# Shaping a minibinder for an MmcQ/YjbR family protein

The target is an MmcQ/YjbR family DNA-binding protein, and its designed partner is a 65-residue minibinder.

Target sequence: MNHEQIMTYGLGKPGTSVRYPFDPAMPVLYVGDKMFALLGSHQGWPSVNLKCDPDGAWLTREQYPDTVFGGYHMNKRHWNTVLLNGTVPWNELRDFVDESYQLVVAKLPKRAREQLASTQPKQVRS

Starting binder: DIVILRVKSLYFSDDADEINFLLYSFASKAGFKLSDKQYDELFKSMSYFRDDNGNIYFIFNRPPQ

Modelled complex:
Amino acid sequence: MNHEQIMTYGLGKPGTSVRYPFDPAMPVLYVGDKMFALLGSHQGWPSVNLKCDPDGAWLTREQYPDTVFGGYHMNKRHWNTVLLNGTVPWNELRDFVDESYQLVVAKLPKRAREQLASTQPKQVRS
Amino acid sequence: DIVILRVKSLYFSDDADEINFLLYSFASKAGFKLSDKQYDELFKSMSYFRDDNGNIYFIFNRPPQ
């Protein structure tokens, strides 16, 4: 599990793009003008910061106490940091990416949300 | 006691998560060791401004150590 797999999966979603707002070595995935996945490093591992529901975030951290933490440099009520150390299975990590994308889309302006609903899923090209 | 942090940024978003990430990162680089609650208070009380050259200026009261 690495950054490339997360980027390929996340950029397949409608309205997504990659930017480097903070560091040229740190890709950040956007839907519209909002971040939904920050691909960095934490505790010596590759990591991803993902938006989460506050109630669910607590449960995920409890399930993976050595791998999932409150979002690094983020509001820890709404963001988790997940270490890409092999502990979280890929199928579950995809679910976390899906949730982050959906939570961010839900907060987009109505016009932007409507635009996404009419758009075909974006395919990531290798 | 007023602190001013100047940050070079070429991105033009006023997204709260982006601004918060910048504040966290650059306050940490400047030597501030703050708890999450202290950062929440800092983010609520700070001001920031952008200039035409891509700089962001964070202005806040120096938090207790």
């Amino acid at each position: 599990m690495n950054h490339e797999q997360i980027m390929t999966y996340g950029l397949g979603k409608p309205g997504t793009s990659v930017r480097y707002p903070f560091d040229p070595a740190m890709p950040v995935l956007y839907v519209g003008d909002k971040m939904f996945a920050l691909l960095g490093s934490h505790q010596g591992w590759p990591s991803v910061n993902l938006k989460c529901d506050p109630d669910g975030a607590w449960l995920t951290r409890e399930q993976y106490p050595d791998t999932v933490f409150g979002g690094y440099h983020m509001n820890k009520r709404h963001w988790n940091t997940v270490l890409l150390n092999g502990t979280v299975p890929w199928n579950e990590l995809r679910d976390f990416v899906d949730e982050s994308y959906q939570l961010v889309v839900a907060k987009l302006p109505k016009r932007a949300r409507e635009q996404l609903a009419s758009t075909q899923p974006k395919q990531v090209r290798s | 006691d007023i602190v001013i942090l100047r940050v070079k940024s070429l991105y033009f978003s006023d997204d709260a998560d982006e601004i918060n990430f910048l504040l966290y990162s650059f306050a940490s680089k400047a030597g501030f060791k703050l708890s999450d609650k202290q950062y929440d208070e800092l983010f609520k009380s700070m001001s920031y401004f952008r200039d035409d050259n891509g700089n962001i200026y964070f202005i806040f009261n120096r938090p207790p150590q």

The target's site combines strand residues (Y30, K34, M35, L38, N49 and W79) with loop residues (P21 to D23, M26, and G71 to K76). It offers aromatic rings and methionines for nonpolar contact, alongside positively charged lysines. The binder meets it with two helices and a loop.

Every effect described here reflects how well an interface rates in a predicted structure, so both structures and outcomes are computed, not measured. All changes are in the binder, and each mutant is compared with the reference, meaning the best design so far.

## The target's loops and their neighbours

What happens with Y24->N, which replaces a first-helix tyrosine resting against target H73? The change is predicted to boost binding, and the mutant becomes the reference. N24 still touches H73, so that contact needs no aromatic ring, though the contacts do not explain the gain.

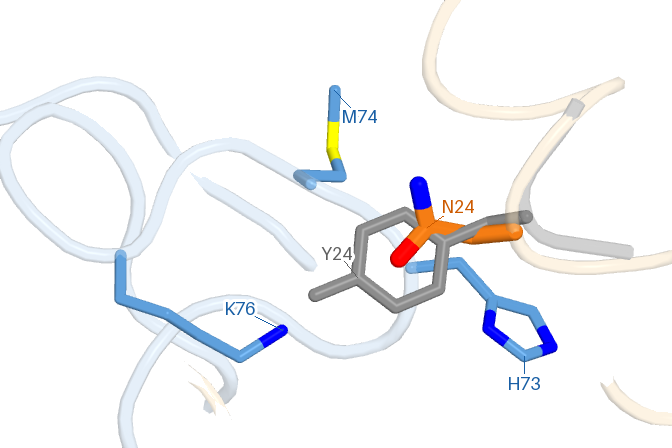
Y24->N near target H73, M74 and K76, with the old side chain gray, the new one orange and target residues blue. Each close-up shows one of several predicted models, with close polar atoms joined by dashes; only those that persist from model to model count as bonds in the text.

In the binder's loop, Y11 lies against target P21 and D15 forms a salt bridge with target K34. How do Y11->A and D15->Q fare together? Predicted binding falls sharply, and the binder can no longer be placed reliably. Losing either the ring contact or the charge pair could be responsible.

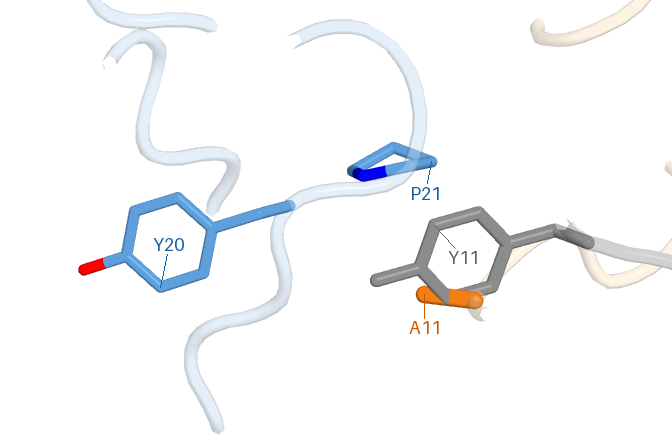
Y11->A beside target Y20 and P21.

Y39, in the binder's second helix, has no consistent contact with the target. What does Y39->E do? It is predicted to boost binding greatly and is carried forward. E39 touches target H73, hydrogen bonds to its side chain and backbone, and forms a salt bridge with target K76. Elsewhere, binder F21 gains a backbone-to-backbone hydrogen bond with H73, while binder D40 meets K76 and hydrogen bonds to its backbone. A carboxylate probably suits this loop because it can accept hydrogen bonds while pairing with the lysine's charge.

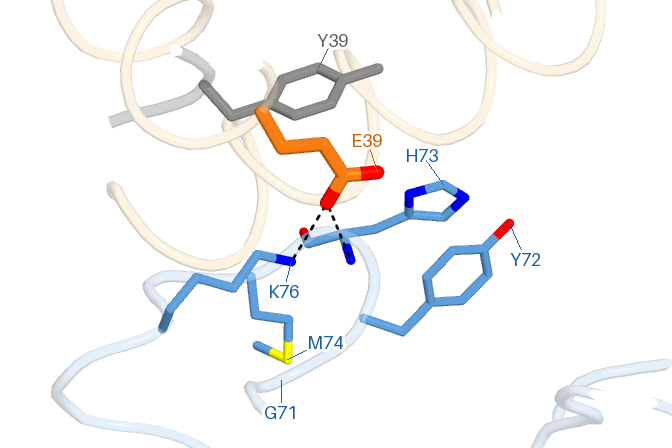
Y39->E beside the target loop carrying H73 and K76.

## Around target P21, F22 and Y30

Binder E18 lies against target F22, Y30 and M35 and hydrogen bonds to Y30, while binder N20 touches target M74. What comes of E18->D with N20->R, both in the first helix? The pair is predicted to diminish binding and is set aside. D18 keeps the Y30 hydrogen bond and the M35 contact but stops packing against the two rings, and R20 reaches target M74 and N75. Binder F21 and E39 lose their bonds to the backbone of target H73, although binder N24 gains one. The shorter acid may fit less snugly, but the arginine could also contribute.

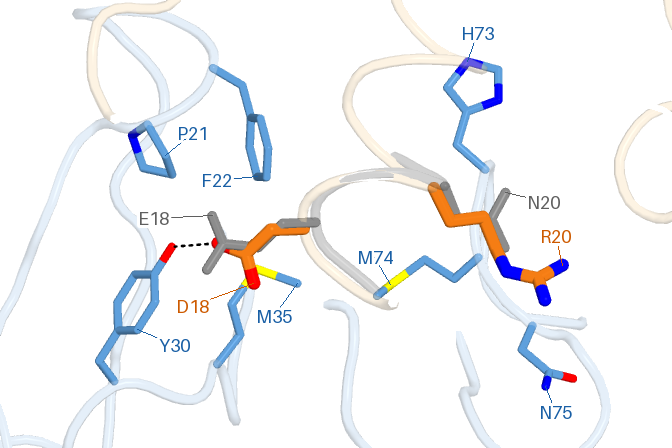
E18->D and N20->R with target F22, Y30, M35, M74 and N75.

What if E18->F puts an aromatic ring where the glutamate bonds to target Y30? Modelled binding is greatly diminished, with no dependable placement of the binder. Phenylalanine cannot supply that hydrogen bond, and its bulk may be awkward too.

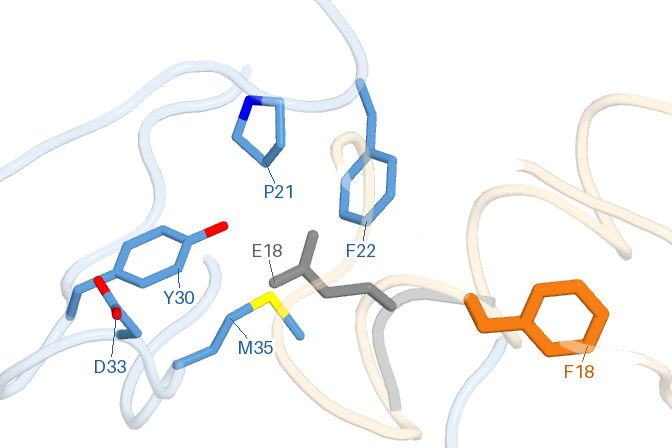
E18->F among target F22, Y30 and M35.

Does E18->L, a smaller nonpolar replacement, suit the same patch of target F22, Y30 and M35? It too is predicted to diminish binding severely, leaving the binder's position uncertain. Together, these two mutants suggest that the patch needs a polar partner for the Y30 hydroxyl, however greasy its surroundings look.

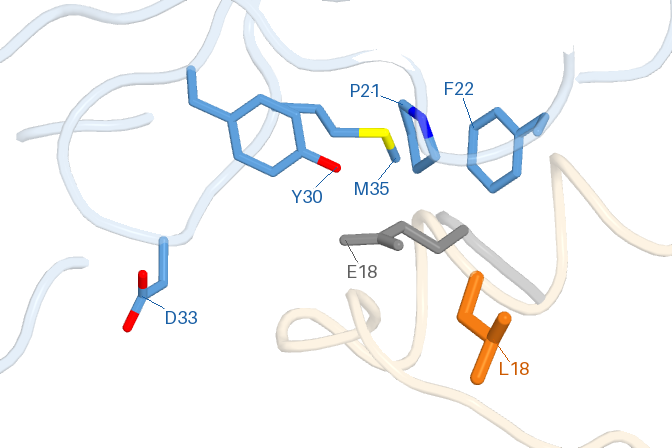
E18->L among target F22, Y30 and M35.

Back in the binder's loop, how does Y11->K affect things where the tyrosine leans on target P21? Predicted binding is about the same, so the reference stays. K11 still touches P21, although it brings a positive charge near target R19. The ring appears dispensable, perhaps because lysine's carbon chain offers a similar contact.

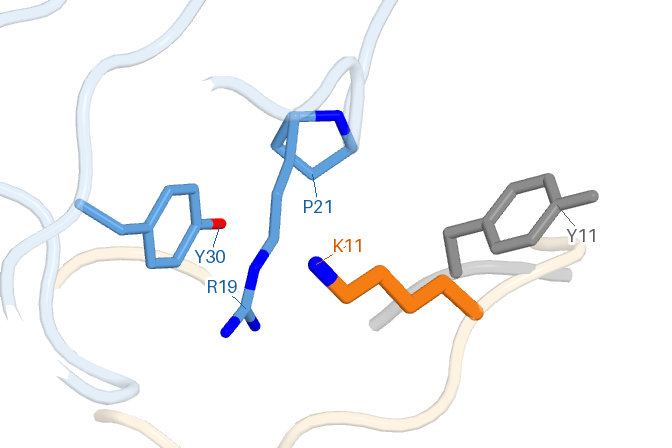
Y11->K near target R19, P21 and Y30.

What about Y11->L at that P21 contact, combined with F26->S at a first-helix position with no regular target partner? This mutant is predicted to boost binding, and both changes join the reference. L11 only grazes target P21 and F22, S26 also lacks a partner, and binder E39 loses its packing against target K76 while keeping the salt bridge. These contacts do not account for the improvement, and neither change can take the credit alone.

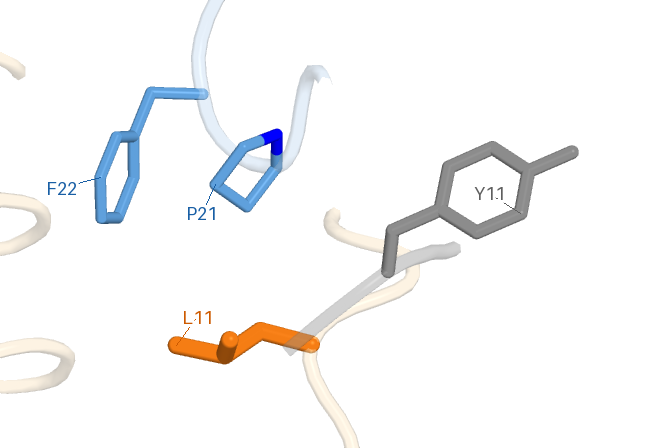
Y11->L beside target P21 and F22.

## The first helix and the binder's N-terminus

Binder D17 touches and hydrogen bonds to target W79, and binder L22 sits against target F22. What follows from D17->N with L22->D? A large loss of binding is predicted, and no trustworthy arrangement of the complex emerges. Putting a charge against a phenylalanine ring is plausibly costly, but neutralizing position 17 may matter as well.

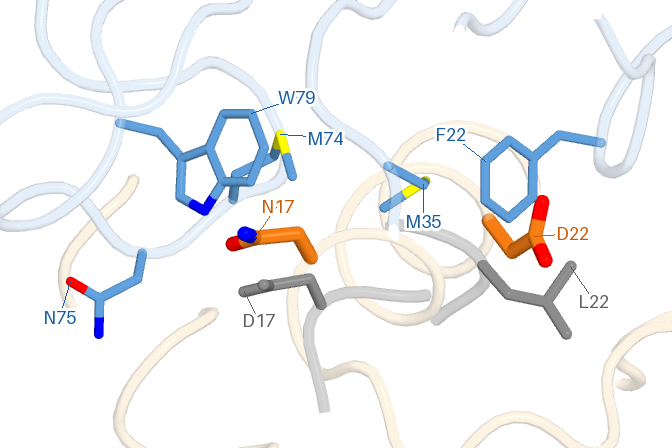
D17->N and L22->D, laid onto the earlier design's pose, near target F22, M74 and W79.

Binder F21 nestles among target F22, M26, L38, H73 and M74. How does F21->G fare alongside D17->W, which replaces the partner of target W79? Together they are expected to diminish binding greatly, and the binder has no clear placement. Glycine probably leaves a hollow and loosens the helix, while tryptophan adds bulk where an acid accepted a hydrogen bond. Their effects cannot be separated here.

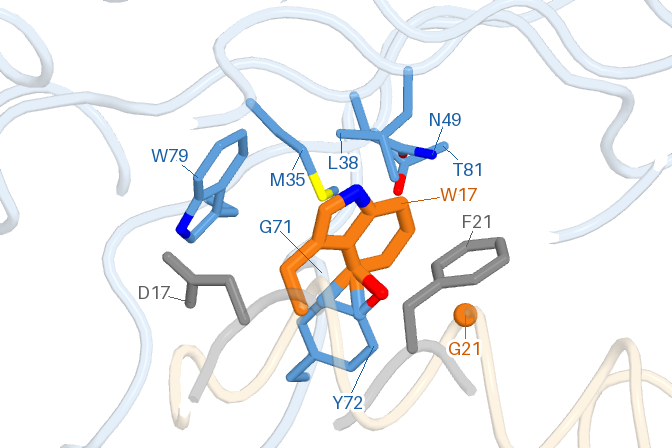
D17->W and F21->G with target M35, L38, Y72 and W79.

At the binder's N-terminus, neither D1 nor I2 has a lasting contact with the target. Do D1->E and I2->L make a difference? Predicted binding is essentially unchanged, and they are not kept. The new residues also stay out of the interface, which likely explains why these conservative changes matter so little.

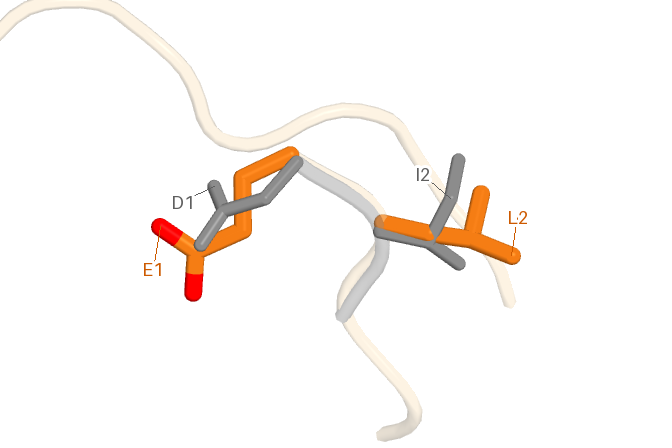
D1->E and I2->L, with no target residue close enough to be drawn.

## The target's lysines and the pocket beside H73

What does E39->L do to the binder, given the glutamate's bonds with target H73 and K76? The predicted result is much weaker binding. L39 makes no sustained contact, binder F21 loses its backbone bond to H73, and binder N20 and D40 lose touch with target M74 and K76, respectively. The acid seems to steady this whole side of the interface.

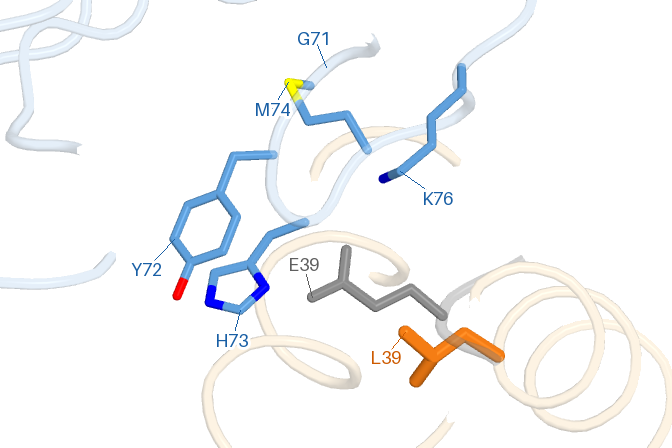
E39->L near target H73, M74 and K76.

And F21->N, which puts a small polar group where the ring fills the pocket lined by target F22, M26, L38, H73 and M74? It is predicted to diminish binding steeply. Of those partners, N21 retains only F22 and M74, and the backbone bond to H73 disappears. A new salt bridge between binder D17 and target K51 does not compensate. Asparagine is probably too small and too polar for this pocket.

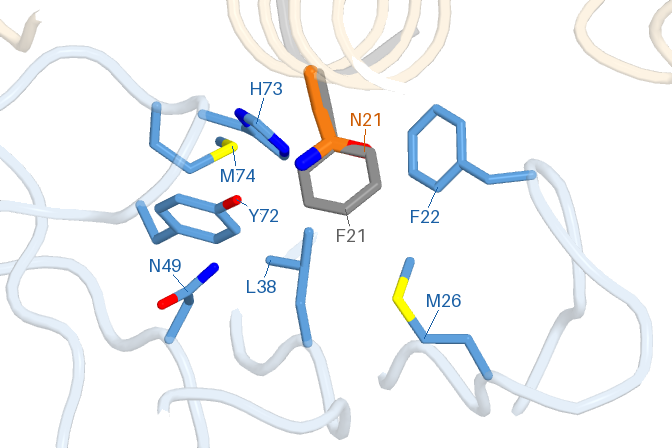
F21->N among target F22, M26, L38, H73 and M74.

Can D15->Y stand in for the loop aspartate that pairs with target K34? Computed binding drops heavily, and the complex has no well-defined geometry. Tyrosine can lie along a lysine but cannot match its charge, so the missing salt bridge is a likely cause.

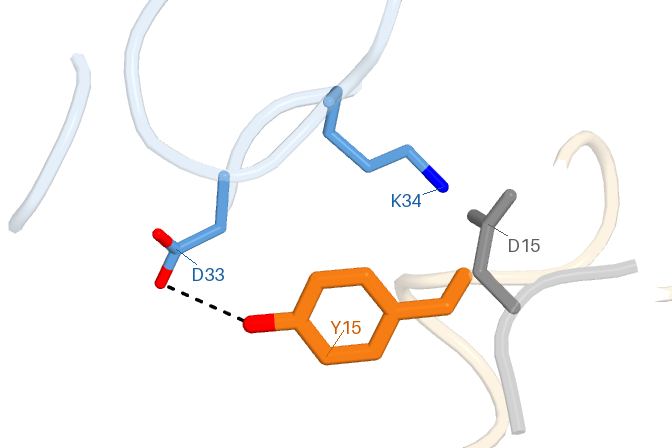
D15->Y beside target D33 and K34.

How does F21->P fare, replacing the ring beside target L38 and M74 with a compact nonpolar residue? Binding is predicted to be greatly diminished, and the binder's placement becomes unreliable. Proline likely reaches too little of the pocket, and its lack of a backbone NH may disrupt the helix.

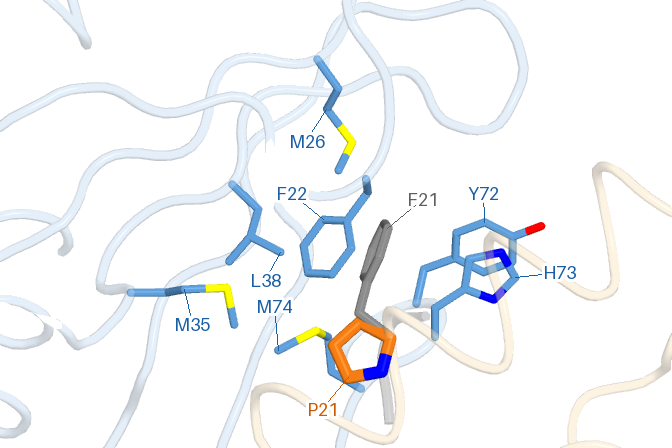
F21->P near target F22, M26, L38 and M74.

What if two acids trade lengths, with D17->E at the contact with target W79 and E39->D at the contact with target H73 and K76? Predicted binding holds about level, and the reference stands. E17 keeps the W79 hydrogen bond and adds salt bridges to target K34 and K51. D39 preserves the bonds to H73 and K76, while binder N24 gains a bond to the H73 backbone and binder F21 loses its own. Charge may matter more than length at these positions, although opposing effects could be cancelling.

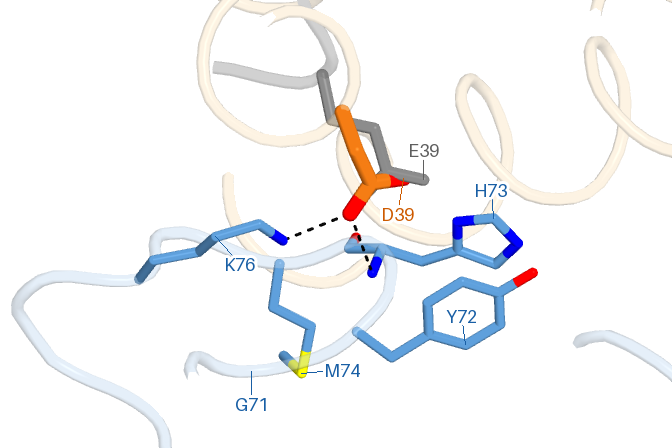
E39->D beside target H73, M74 and K76.

Is D15->T tolerated, with a polar residue of similar size replacing the partner of target K34? This change is predicted to diminish binding drastically, leaving no convincing bound arrangement. Glutamine, tyrosine and threonine differ in shape but all lack the negative charge, which points to the salt bridge as the important feature.

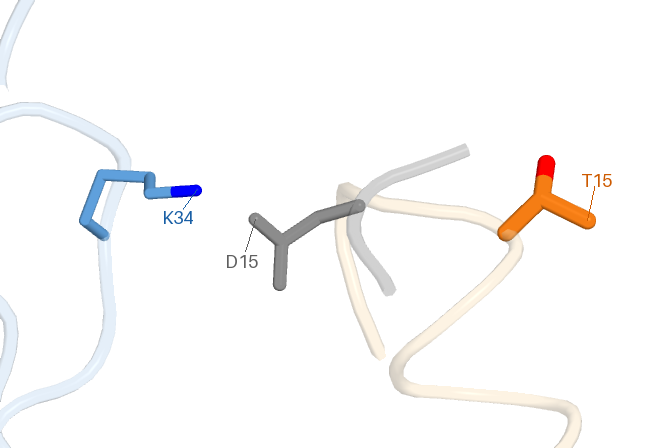
D15->T, laid onto the earlier design's pose, beside target K34.

What happens when F21->K replaces the pocket's ring and E39->P replaces the acid bonded to target H73 and K76? Expected binding plunges, and where the binder sits is unclear. Either change might suffice, since lysine would bring charge into a largely nonpolar pocket, while proline removes the carboxylate and may distort the second helix.

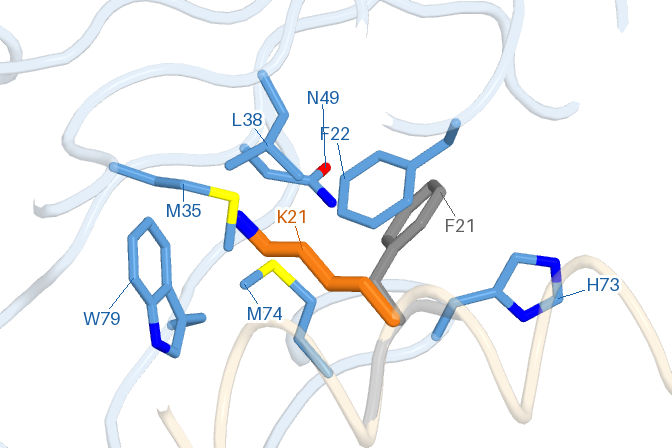
F21->K, laid onto the earlier design's pose, near target F22, L38, H73 and M74.

How does the pocket take a larger ring, with F21->W accompanied by S25->A at a serine touching target H73? Little change in binding is predicted, so the reference is retained. W21 meets the same target residues as phenylalanine and keeps the backbone bond to H73, which A25 also touches. The pocket appears to accept either aromatic side chain.

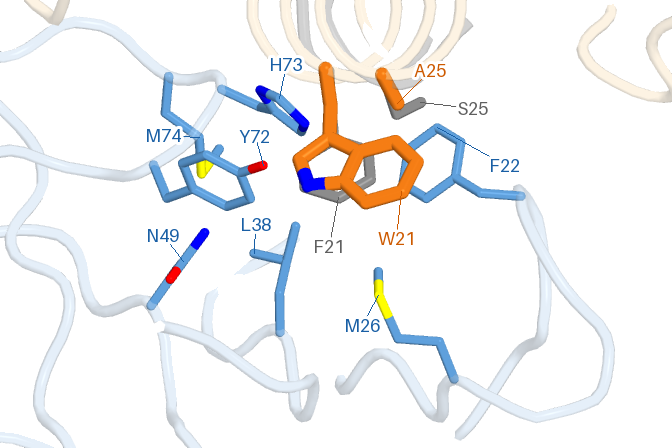
F21->W and S25->A among target F22, M26, L38, H73 and M74.

## The whole interface

The best design overall carries Y11->L, Y24->N, F26->S and Y39->E, which together are predicted to boost binding greatly over the start.

Final binder: DIVILRVKSLLFSDDADEINFLLNSSASKAGFKLSDKQEDELFKSMSYFRDDNGNIYFIFNRPPQ

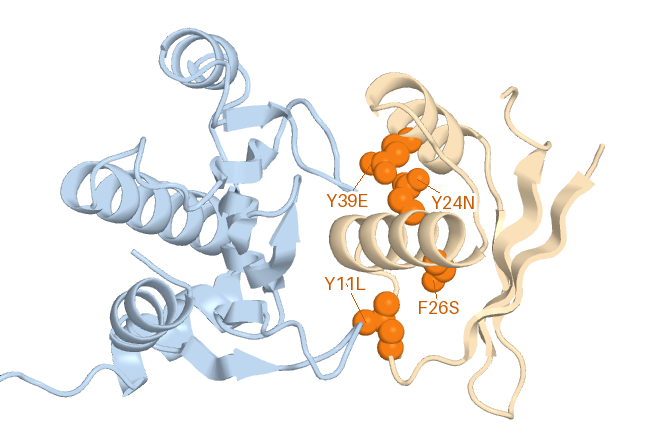
The final complex, with the target pale blue, the binder pale orange and the side chains that differ from the start as orange spheres.

For this target, the predictions favor an aromatic anchor surrounded by well-placed acids. Binder position 21 wants a large ring, phenylalanine or tryptophan, against target F22, M26, L38, H73 and M74. Position 39 wants a carboxylate for target H73 and K76, position 15 an aspartate for target K34, and position 18 a glutamate that bonds to target Y30 while lying against F22 and M35.

An acid at binder position 17 facing target W79 and a nonpolar residue at 22 facing target F22 also look worth keeping, though that evidence comes only from paired changes. Asparagine is favored over tyrosine at 24, while position 11 and the N-terminus allow some variety. The predictions argue against neutral residues at 15, 18 or 39, and against small, charged or helix-breaking residues at 21.